# Fitting a minibinder to diamine N-acetyltransferase

A tyrosine stands out from a helix of the target, a diamine N-acetyltransferase from Actinomycetes. Beside it lies a largely nonpolar patch bordered by charged residues. The starting design, a 94-residue minibinder, faces this site with its second and third helices and the loop between them. Every structure and binding effect described here is computed, not measured.

Target sequence: MTEAPSPSQRAPRLVEITDDNFDAAVRVQVREDQNRFVAPVLRSLAQAYTNRDTAWPRLLMDGDEAVGFMMLQFDPEEEDPDFQAEIWRLNIDEKHQGKGYGRFAVEGALAEARRRGLSRVTVSWVPGEASPEDFYLGLGFRKTGRVEDSEVIGEIFLD

Starting binder sequence: SEEEELEEEIEEEAKLQVKEEEEEEEEEDDDEDDEEKEKKKEEKVKFYKETYRDIVKLLKAPKEKGDTKIYNKIYKEAKKEPRLSKVLDKFDEQ

Predicted complex (target, then binder):
Amino acid sequence: MTEAPSPSQRAPRLVEITDDNFDAAVRVQVREDQNRFVAPVLRSLAQAYTNRDTAWPRLLMDGDEAVGFMMLQFDPEEEDPDFQAEIWRLNIDEKHQGKGYGRFAVEGALAEARRRGLSRVTVSWVPGEASPEDFYLGLGFRKTGRVEDSEVIGEIFLD
Amino acid sequence: SEEEELEEEIEEEAKLQVKEEEEEEEEEDDDEDDEEKEKKKEEKVKFYKETYRDIVKLLKAPKEKGDTKIYNKIYKEAKKEPRLSKVLDKFDEQ
């Protein structure tokens, strides 16, 4: 018998950014050495509201606590297929790293991509120290062999 | 032009932000060479310039219905950063 968790006790949630959770969202902070790979949440929100048709920003909540932020872009009009459904941002608060929240966030994004009928999601990262490469490869992403603007592009195919 | 003046302010404040961060760090005299240090500095400046530009881009964008509270919160939060606040002061003058 599979135990059914309560939403607030067993699983994090990806929720929309609202007036009520805005302050919590902007307080999500990655480690200082990760800043070069991840835009601040405030910048990401500015990008989301200037790209409203395609941006999908979400706050990762565990119970009442904001533990991370993520944003994807879903742009069916983008001519380059590597940029039609991509992870733009994944910020896990430094106090909550190493606890599986990044995996939950990515899995939620992939579920949303499946709900939209998509077969593939991409992500890109700057190679180097503190790069998120091993994290994405461990989730099943594979390098495409393409580098764009000094970023490595990874991909994952959906069922 | 007003757009050119704003971009100049963005670059100036981004450079000041990086300079102030360098002065606050108690850097070990490490074994990084000068070329590697300069590359890291340039990347930090680029990071702040892009951040400031995206905030300004939002403030220039037409507001969607129901967005005013979030836009105002983004503006107020941005004003808490001294260098970005100077950029926003310049934006507001135009």

All changes are in the binder. Each variant is made from the best design so far, called the incumbent, and compared with it.

## Along helices 2 and 3

Binder E43 forms a salt bridge with target R36, while binder I74 nestles against target F22, L42 and L45. Is E43S/I74E estimated to strengthen, weaken or preserve binding?

It weakens binding greatly, by this estimate, and the binder cannot be placed reliably. Pushing a carboxylate into a nonpolar patch is a likely cause, though removing the salt bridge may contribute.

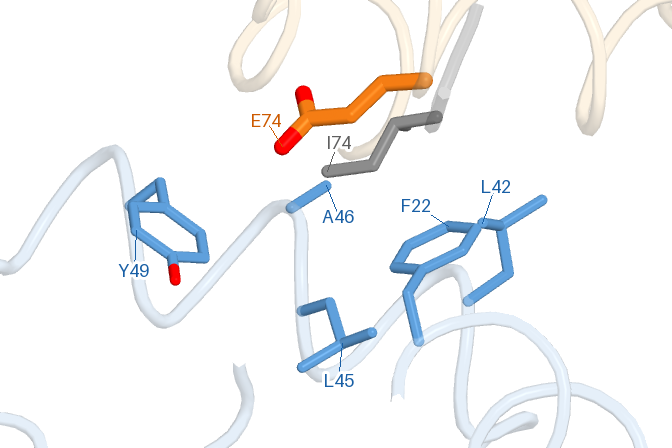
I74E, laid onto the earlier design's pose, with the old side chain gray, the new one orange and target F22, L42, L45, A46 and Y49 blue. Only one of the repeated predictions is pictured each time, with dashes for its possible hydrogen bonds; the text counts only contacts that most of the models share.

On helix 3, binder E77 rests against target V26 and L42. Which direction does predicted affinity move with E77N?

Downward. The asparagine keeps target L42 but loses V26, and new contacts elsewhere do not compensate. The length of glutamate's carbon chain probably matters here.

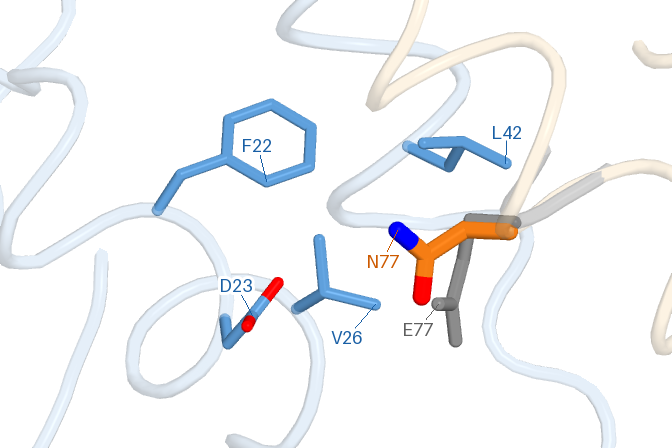
E77N beside target F22, D23, V26 and L42.

Binder F47 lies against target P40, and binder I70 against target D19 and Y49. Is F47E/I70A predicted to improve recognition of the target?

No, predicted recognition worsens sharply, and no dependable bound arrangement emerges. Both changes remove nonpolar surface from the interface, but their shares of the loss cannot be separated.

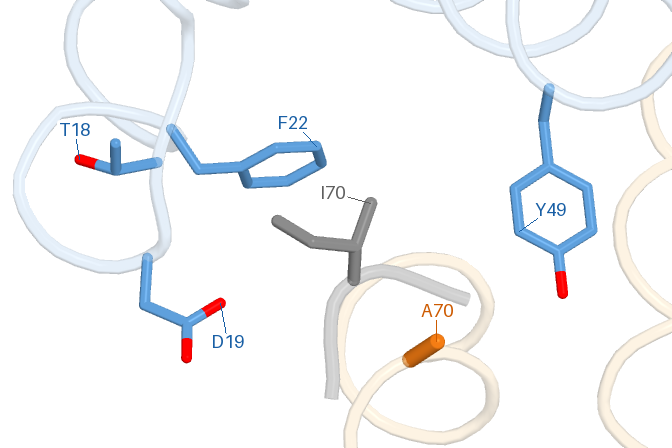
I70A with target T18, D19, F22 and Y49.

Binder T51 on helix 2 touches target R43, and binder K73 on helix 3 touches target D19 and F22. What is the best estimate of how T51E/K73L affects binding?

Binding strengthens, by this estimate, and the variant becomes the incumbent. Both positions keep their partners, while binder K57 gains contact with target T50 and binder E64 forms a salt bridge with target R52. Glutamate may suit the nearby arginine, and leucine the aromatic ring, but neither change is tested alone.

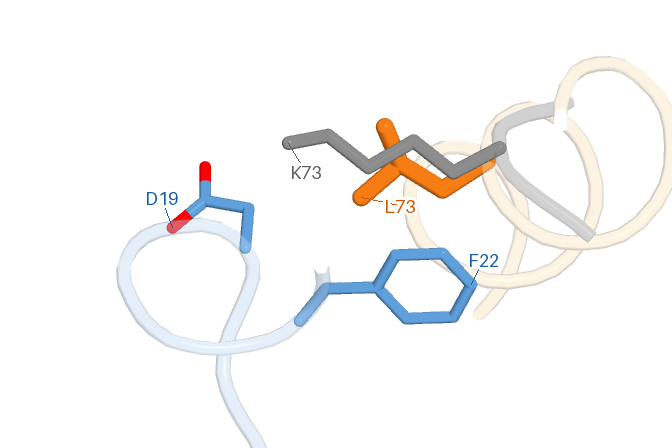
K73L next to target D19 and F22.

## The contact face of helix 2

Binder L58 sits against target A46 and Y49. Which way does computed affinity go with L58A?

It stays about where it is, and the incumbent is retained. Alanine still meets target A46, and binder I74 picks up target Y49 while giving up L42 and L45. That rearrangement may offset the smaller side chain.

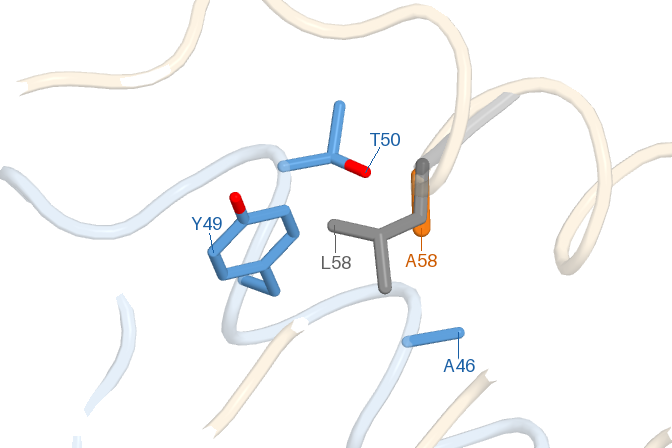
L58A facing target A46, Y49 and T50.

In the incumbent, the ring of binder F47 contacts target N35 and P40. Does F47V confer better recognition in the prediction?

No, predicted recognition worsens. Valine makes no lasting contact with the target, which suggests that this position needs reach as well as nonpolar character.

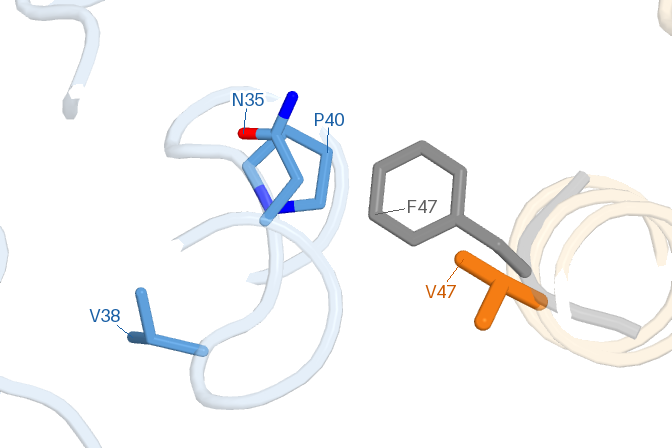
F47V near target N35, V38 and P40.

Binder A61 has no consistent partner on the target. Where does A61L take the modelled affinity?

Upward, and the change is carried forward. Leucine reaches target T50, probably by spanning a gap that alanine's methyl group leaves open. Since it is the only change, the gain can be assigned to it.

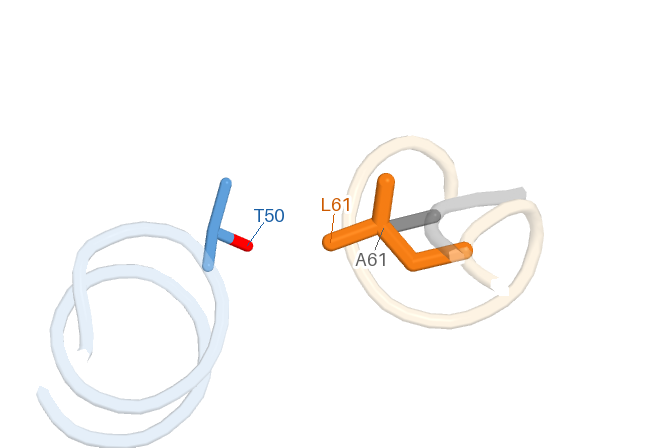
A61L alongside target T50.

Binder D33 lies in a loop with no regular target contact, binder E50 pairs with the charge of target R43, and binder L58 touches target A46 and Y49. Should D33S/E50D/L58A be expected to strengthen, weaken or preserve binding?

It roughly preserves binding, by this estimate, so the incumbent stands. The serine finds no partner, the aspartate only grazes target R43, and the alanine keeps target A46. Binder L61 and I74 now meet target Y49, perhaps covering for the missing leucine.

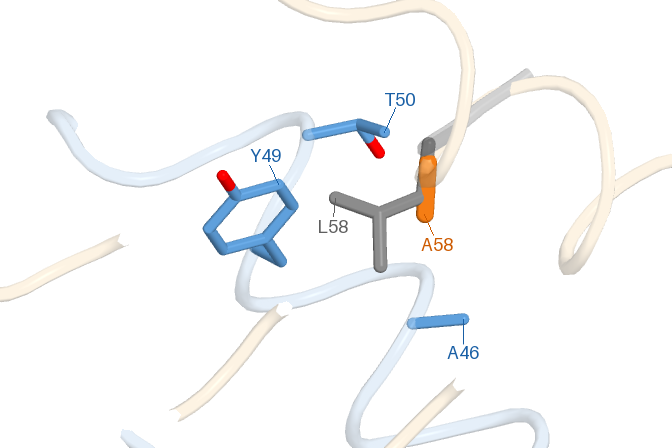
L58A with target A46, Y49 and T50.

## Helix 2 and the turn toward helix 3

Neither V45 nor P62, both in binder helix 2, holds a steady contact with the target. Which direction does predicted affinity move with V45T/P62A?

Steeply downward, with no trustworthy placement of the binder. The contacts do not explain this, though an effect on the binder's own fold is possible.

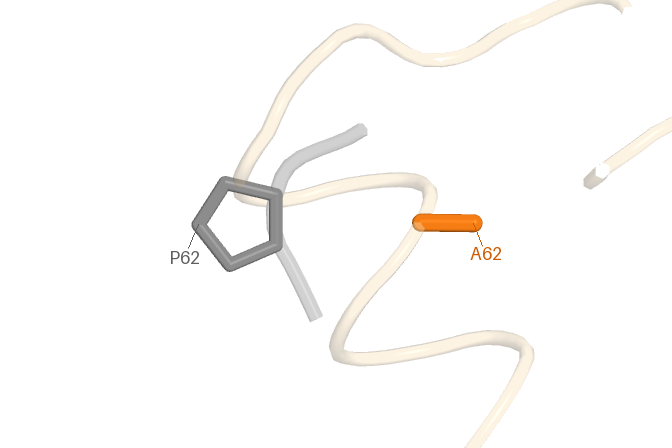
P62A, laid onto the earlier design's pose, with no target residue close enough to draw.

Binder K57 leans on target T50. Is K57R expected to improve recognition?

No, predicted recognition is far worse, even though the charge is conserved. Arginine still touches target T50, and the salt bridge from binder E64 to target R52 disappears. These modest differences do not account for so large a drop.

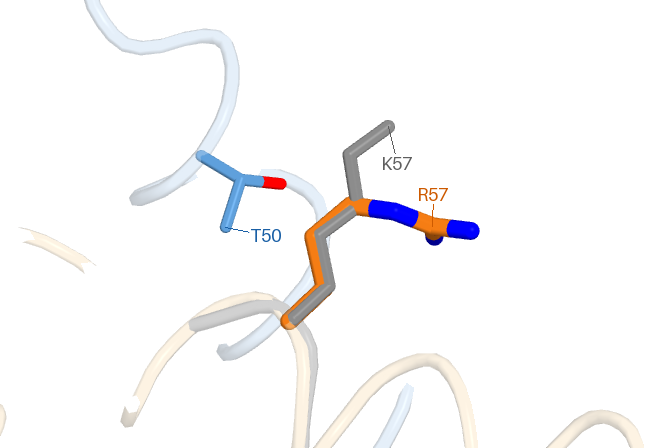
K57R beside target T50.

With leucine now at binder position 61, binder L58 still contacts target A46 and Y49. Does L58A alone strengthen, weaken or preserve estimated binding in this setting?

It more or less preserves it, by this estimate, and is not adopted. Alanine retains target A46, while binder L61 shifts from target T50 to Y49 and binder D67 makes a backbone hydrogen bond with that tyrosine. Neighbours again seem able to compensate.

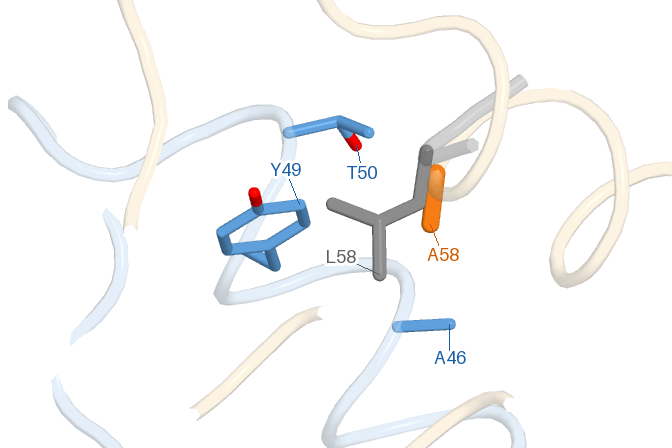
L58A near target A46, Y49 and T50.

Binder P62 and K65 lack stable target contacts, whereas binder K69 on helix 3 lies against target D19 and forms a salt bridge with it. Which way does computed affinity move with P62A/K65E/K69T?

Far downward. The alanine reaches target Y49 and the glutamate pairs with target R52, but the threonine scarcely meets target D19, and binder F47 loses target P40. Those losses may outweigh the gains, although no single change can be blamed.

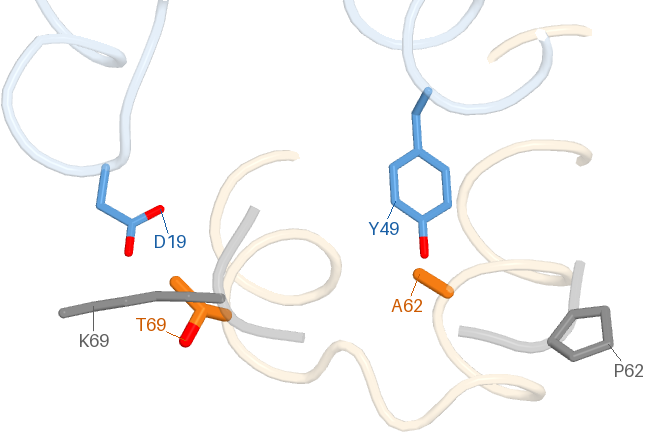
K69T and P62A with target D19 and Y49.

Binder E50 has a salt bridge to target R43, and binder K65 has no settled partner. Does E50D/K65E confer improved recognition, as modelled?

No, modelled recognition worsens. The aspartate touches target R43 without the salt bridge, and the glutamate makes no lasting contact. Because E50D is tolerated in an earlier combination, K65E is the likelier cause, though it is not isolated.

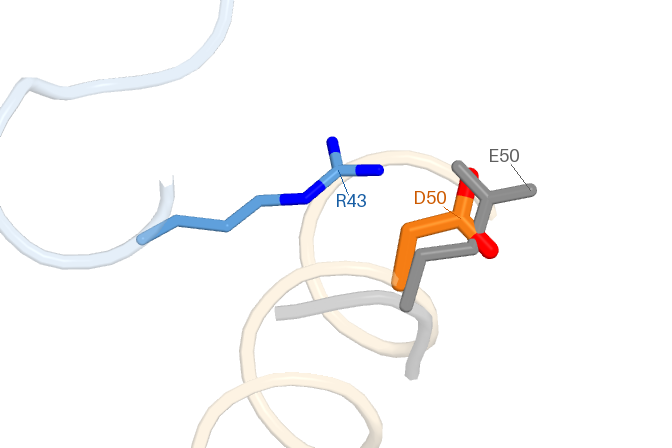
E50D next to target R43.

## Helix 1 and the middle of the interface

Binder V18 on helix 1 and P62 on helix 2 make no regular target contact, while binder L58 meets target A46 and Y49. What is the best estimate for binding with V18A/L58A/P62A?

It strengthens, by this estimate, and all three changes pass into the incumbent. Binder A18 has no partner, A58 keeps target A46, and binder A62 settles against target Y49. Farther off, binder E25 forms a salt bridge with target R36, and binder F47 spreads onto target V38 and A39. The binder may be seating itself differently. Credit belongs to the combination, since P62A also appears in two much poorer variants.

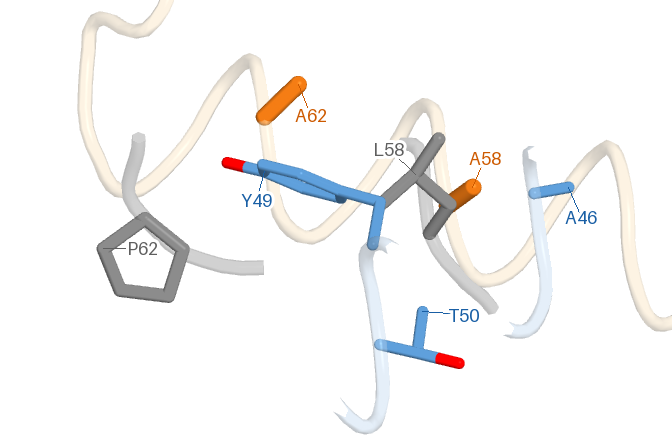
L58A and P62A facing target A46, Y49 and T50.

Binder L16 on helix 1 does not consistently touch the target, and binder E50 still pairs with target R43. Which direction does predicted affinity take with L16A/E50D?

Essentially none, so the incumbent remains. The alanine gains no contact and the shorter acid only brushes target R43. Binder E51 and D54 also sit by that arginine, which may make this salt bridge dispensable.

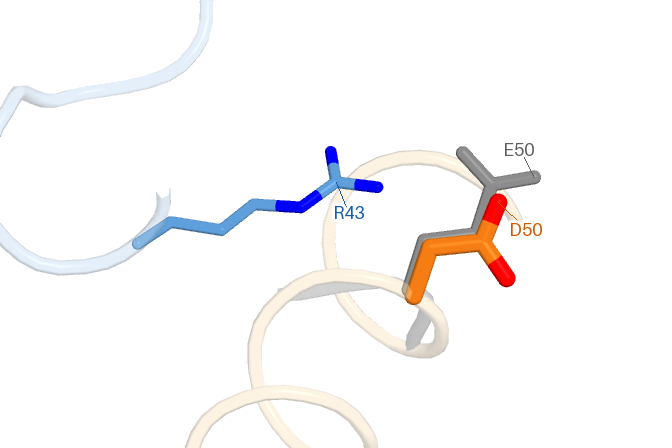
E50D alongside target R43.

Binder D54 lies against target R43 and Q47, with a salt bridge to the first and a hydrogen bond to the second. Binder I55 rests on target L42, which binder A78 just skims. Is D54Y/I55N/A78E predicted to improve recognition?

No, predicted recognition deteriorates severely, leaving the bound position uncertain. A bulky ring replaces a well-matched acid, and polar groups arrive beside a target leucine. Any of these could be responsible.

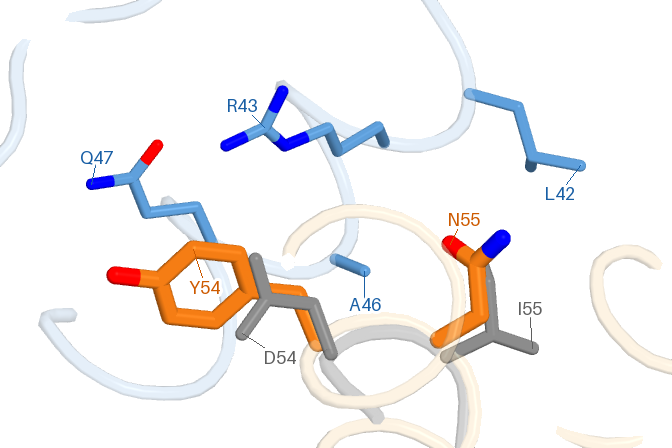
D54Y and I55N with target L42, R43, A46 and Q47.

## The beginning of helix 3

Binder I70 contacts target F22 and Y49, while binder E50 on helix 2 bridges to target R43. Is E50D/I70L estimated to strengthen, weaken or preserve binding?

It about preserves it, by this estimate, and is not kept. Leucine holds target Y49 but loses F22, the aspartate hardly reaches target R43, and binder K69 loses its salt bridge to target D19. A similarly sized nonpolar residue seems adequate at position 70, and neither salt bridge looks essential here.

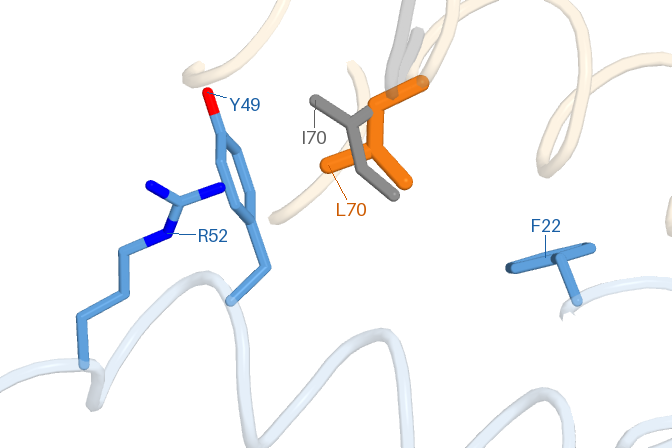
I70L among target F22, Y49 and R52.

In the incumbent, binder K69 forms a salt bridge with target D19. Where does computed affinity go with K69R?

It stays about level, and the incumbent is unchanged. Arginine makes the same salt bridge, so either positive side chain appears to serve.

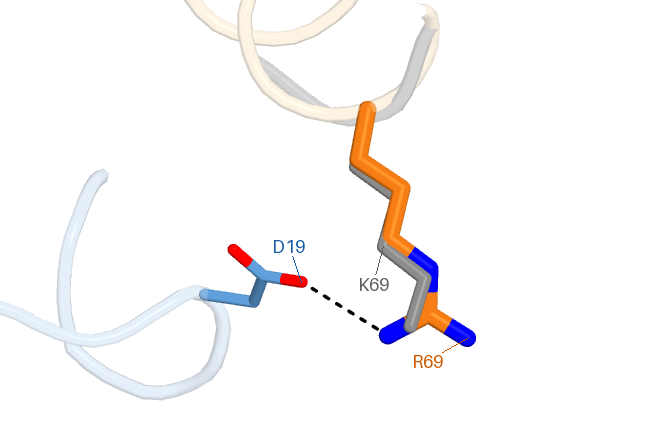
K69R beside target D19.

## The whole interface

The best design overall carries V18A/T51E/L58A/A61L/P62A/K73L. It is predicted to bind far better than the starting design, and its interface is modelled with confidence.

Final binder sequence: SEEEELEEEIEEEAKLQAKEEEEEEEEEDDDEDDEEKEKKKEEKVKFYKEEYRDIVKALKLAKEKGDTKIYNLIYKEAKKEPRLSKVLDKFDEQ

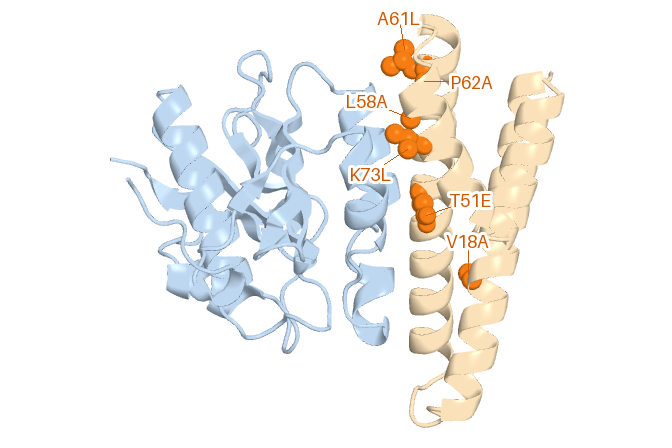
The final complex, with the target pale blue, the binder pale orange and the side chains that differ from the start as orange spheres.

What does this target want from a binder?

The predictions favor nonpolar coverage from helices 2 and 3. Single changes give the clearest evidence: a large ring at binder position 47 to reach around target P40, leucine at binder 61 for target T50, and the length of glutamate at binder 77 for target V26 and L42. Combined changes suggest keeping binder I55 against target L42, and aliphatic residues at binder 70, 73 and 74 around target F22 and Y49. Binder position 58 can be small, while alanine at 62 is favored only in company with V18A/L58A.

Among polar contacts, the favored design places acidic residues around target R43, with binder D54 also hydrogen bonding to target Q47. The acid at binder 50 can usually be shortened, and binder 69 accepts lysine or arginine opposite target D19.

The predictions disfavor variants that put polar or charged residues at binder 47, 55 or 74, as well as both variants containing K65E, although all of these carry other changes. They also disfavor K57R and V45T/P62A, a reminder that a change can be costly even when it looks conservative or involves residues with no steady target contact.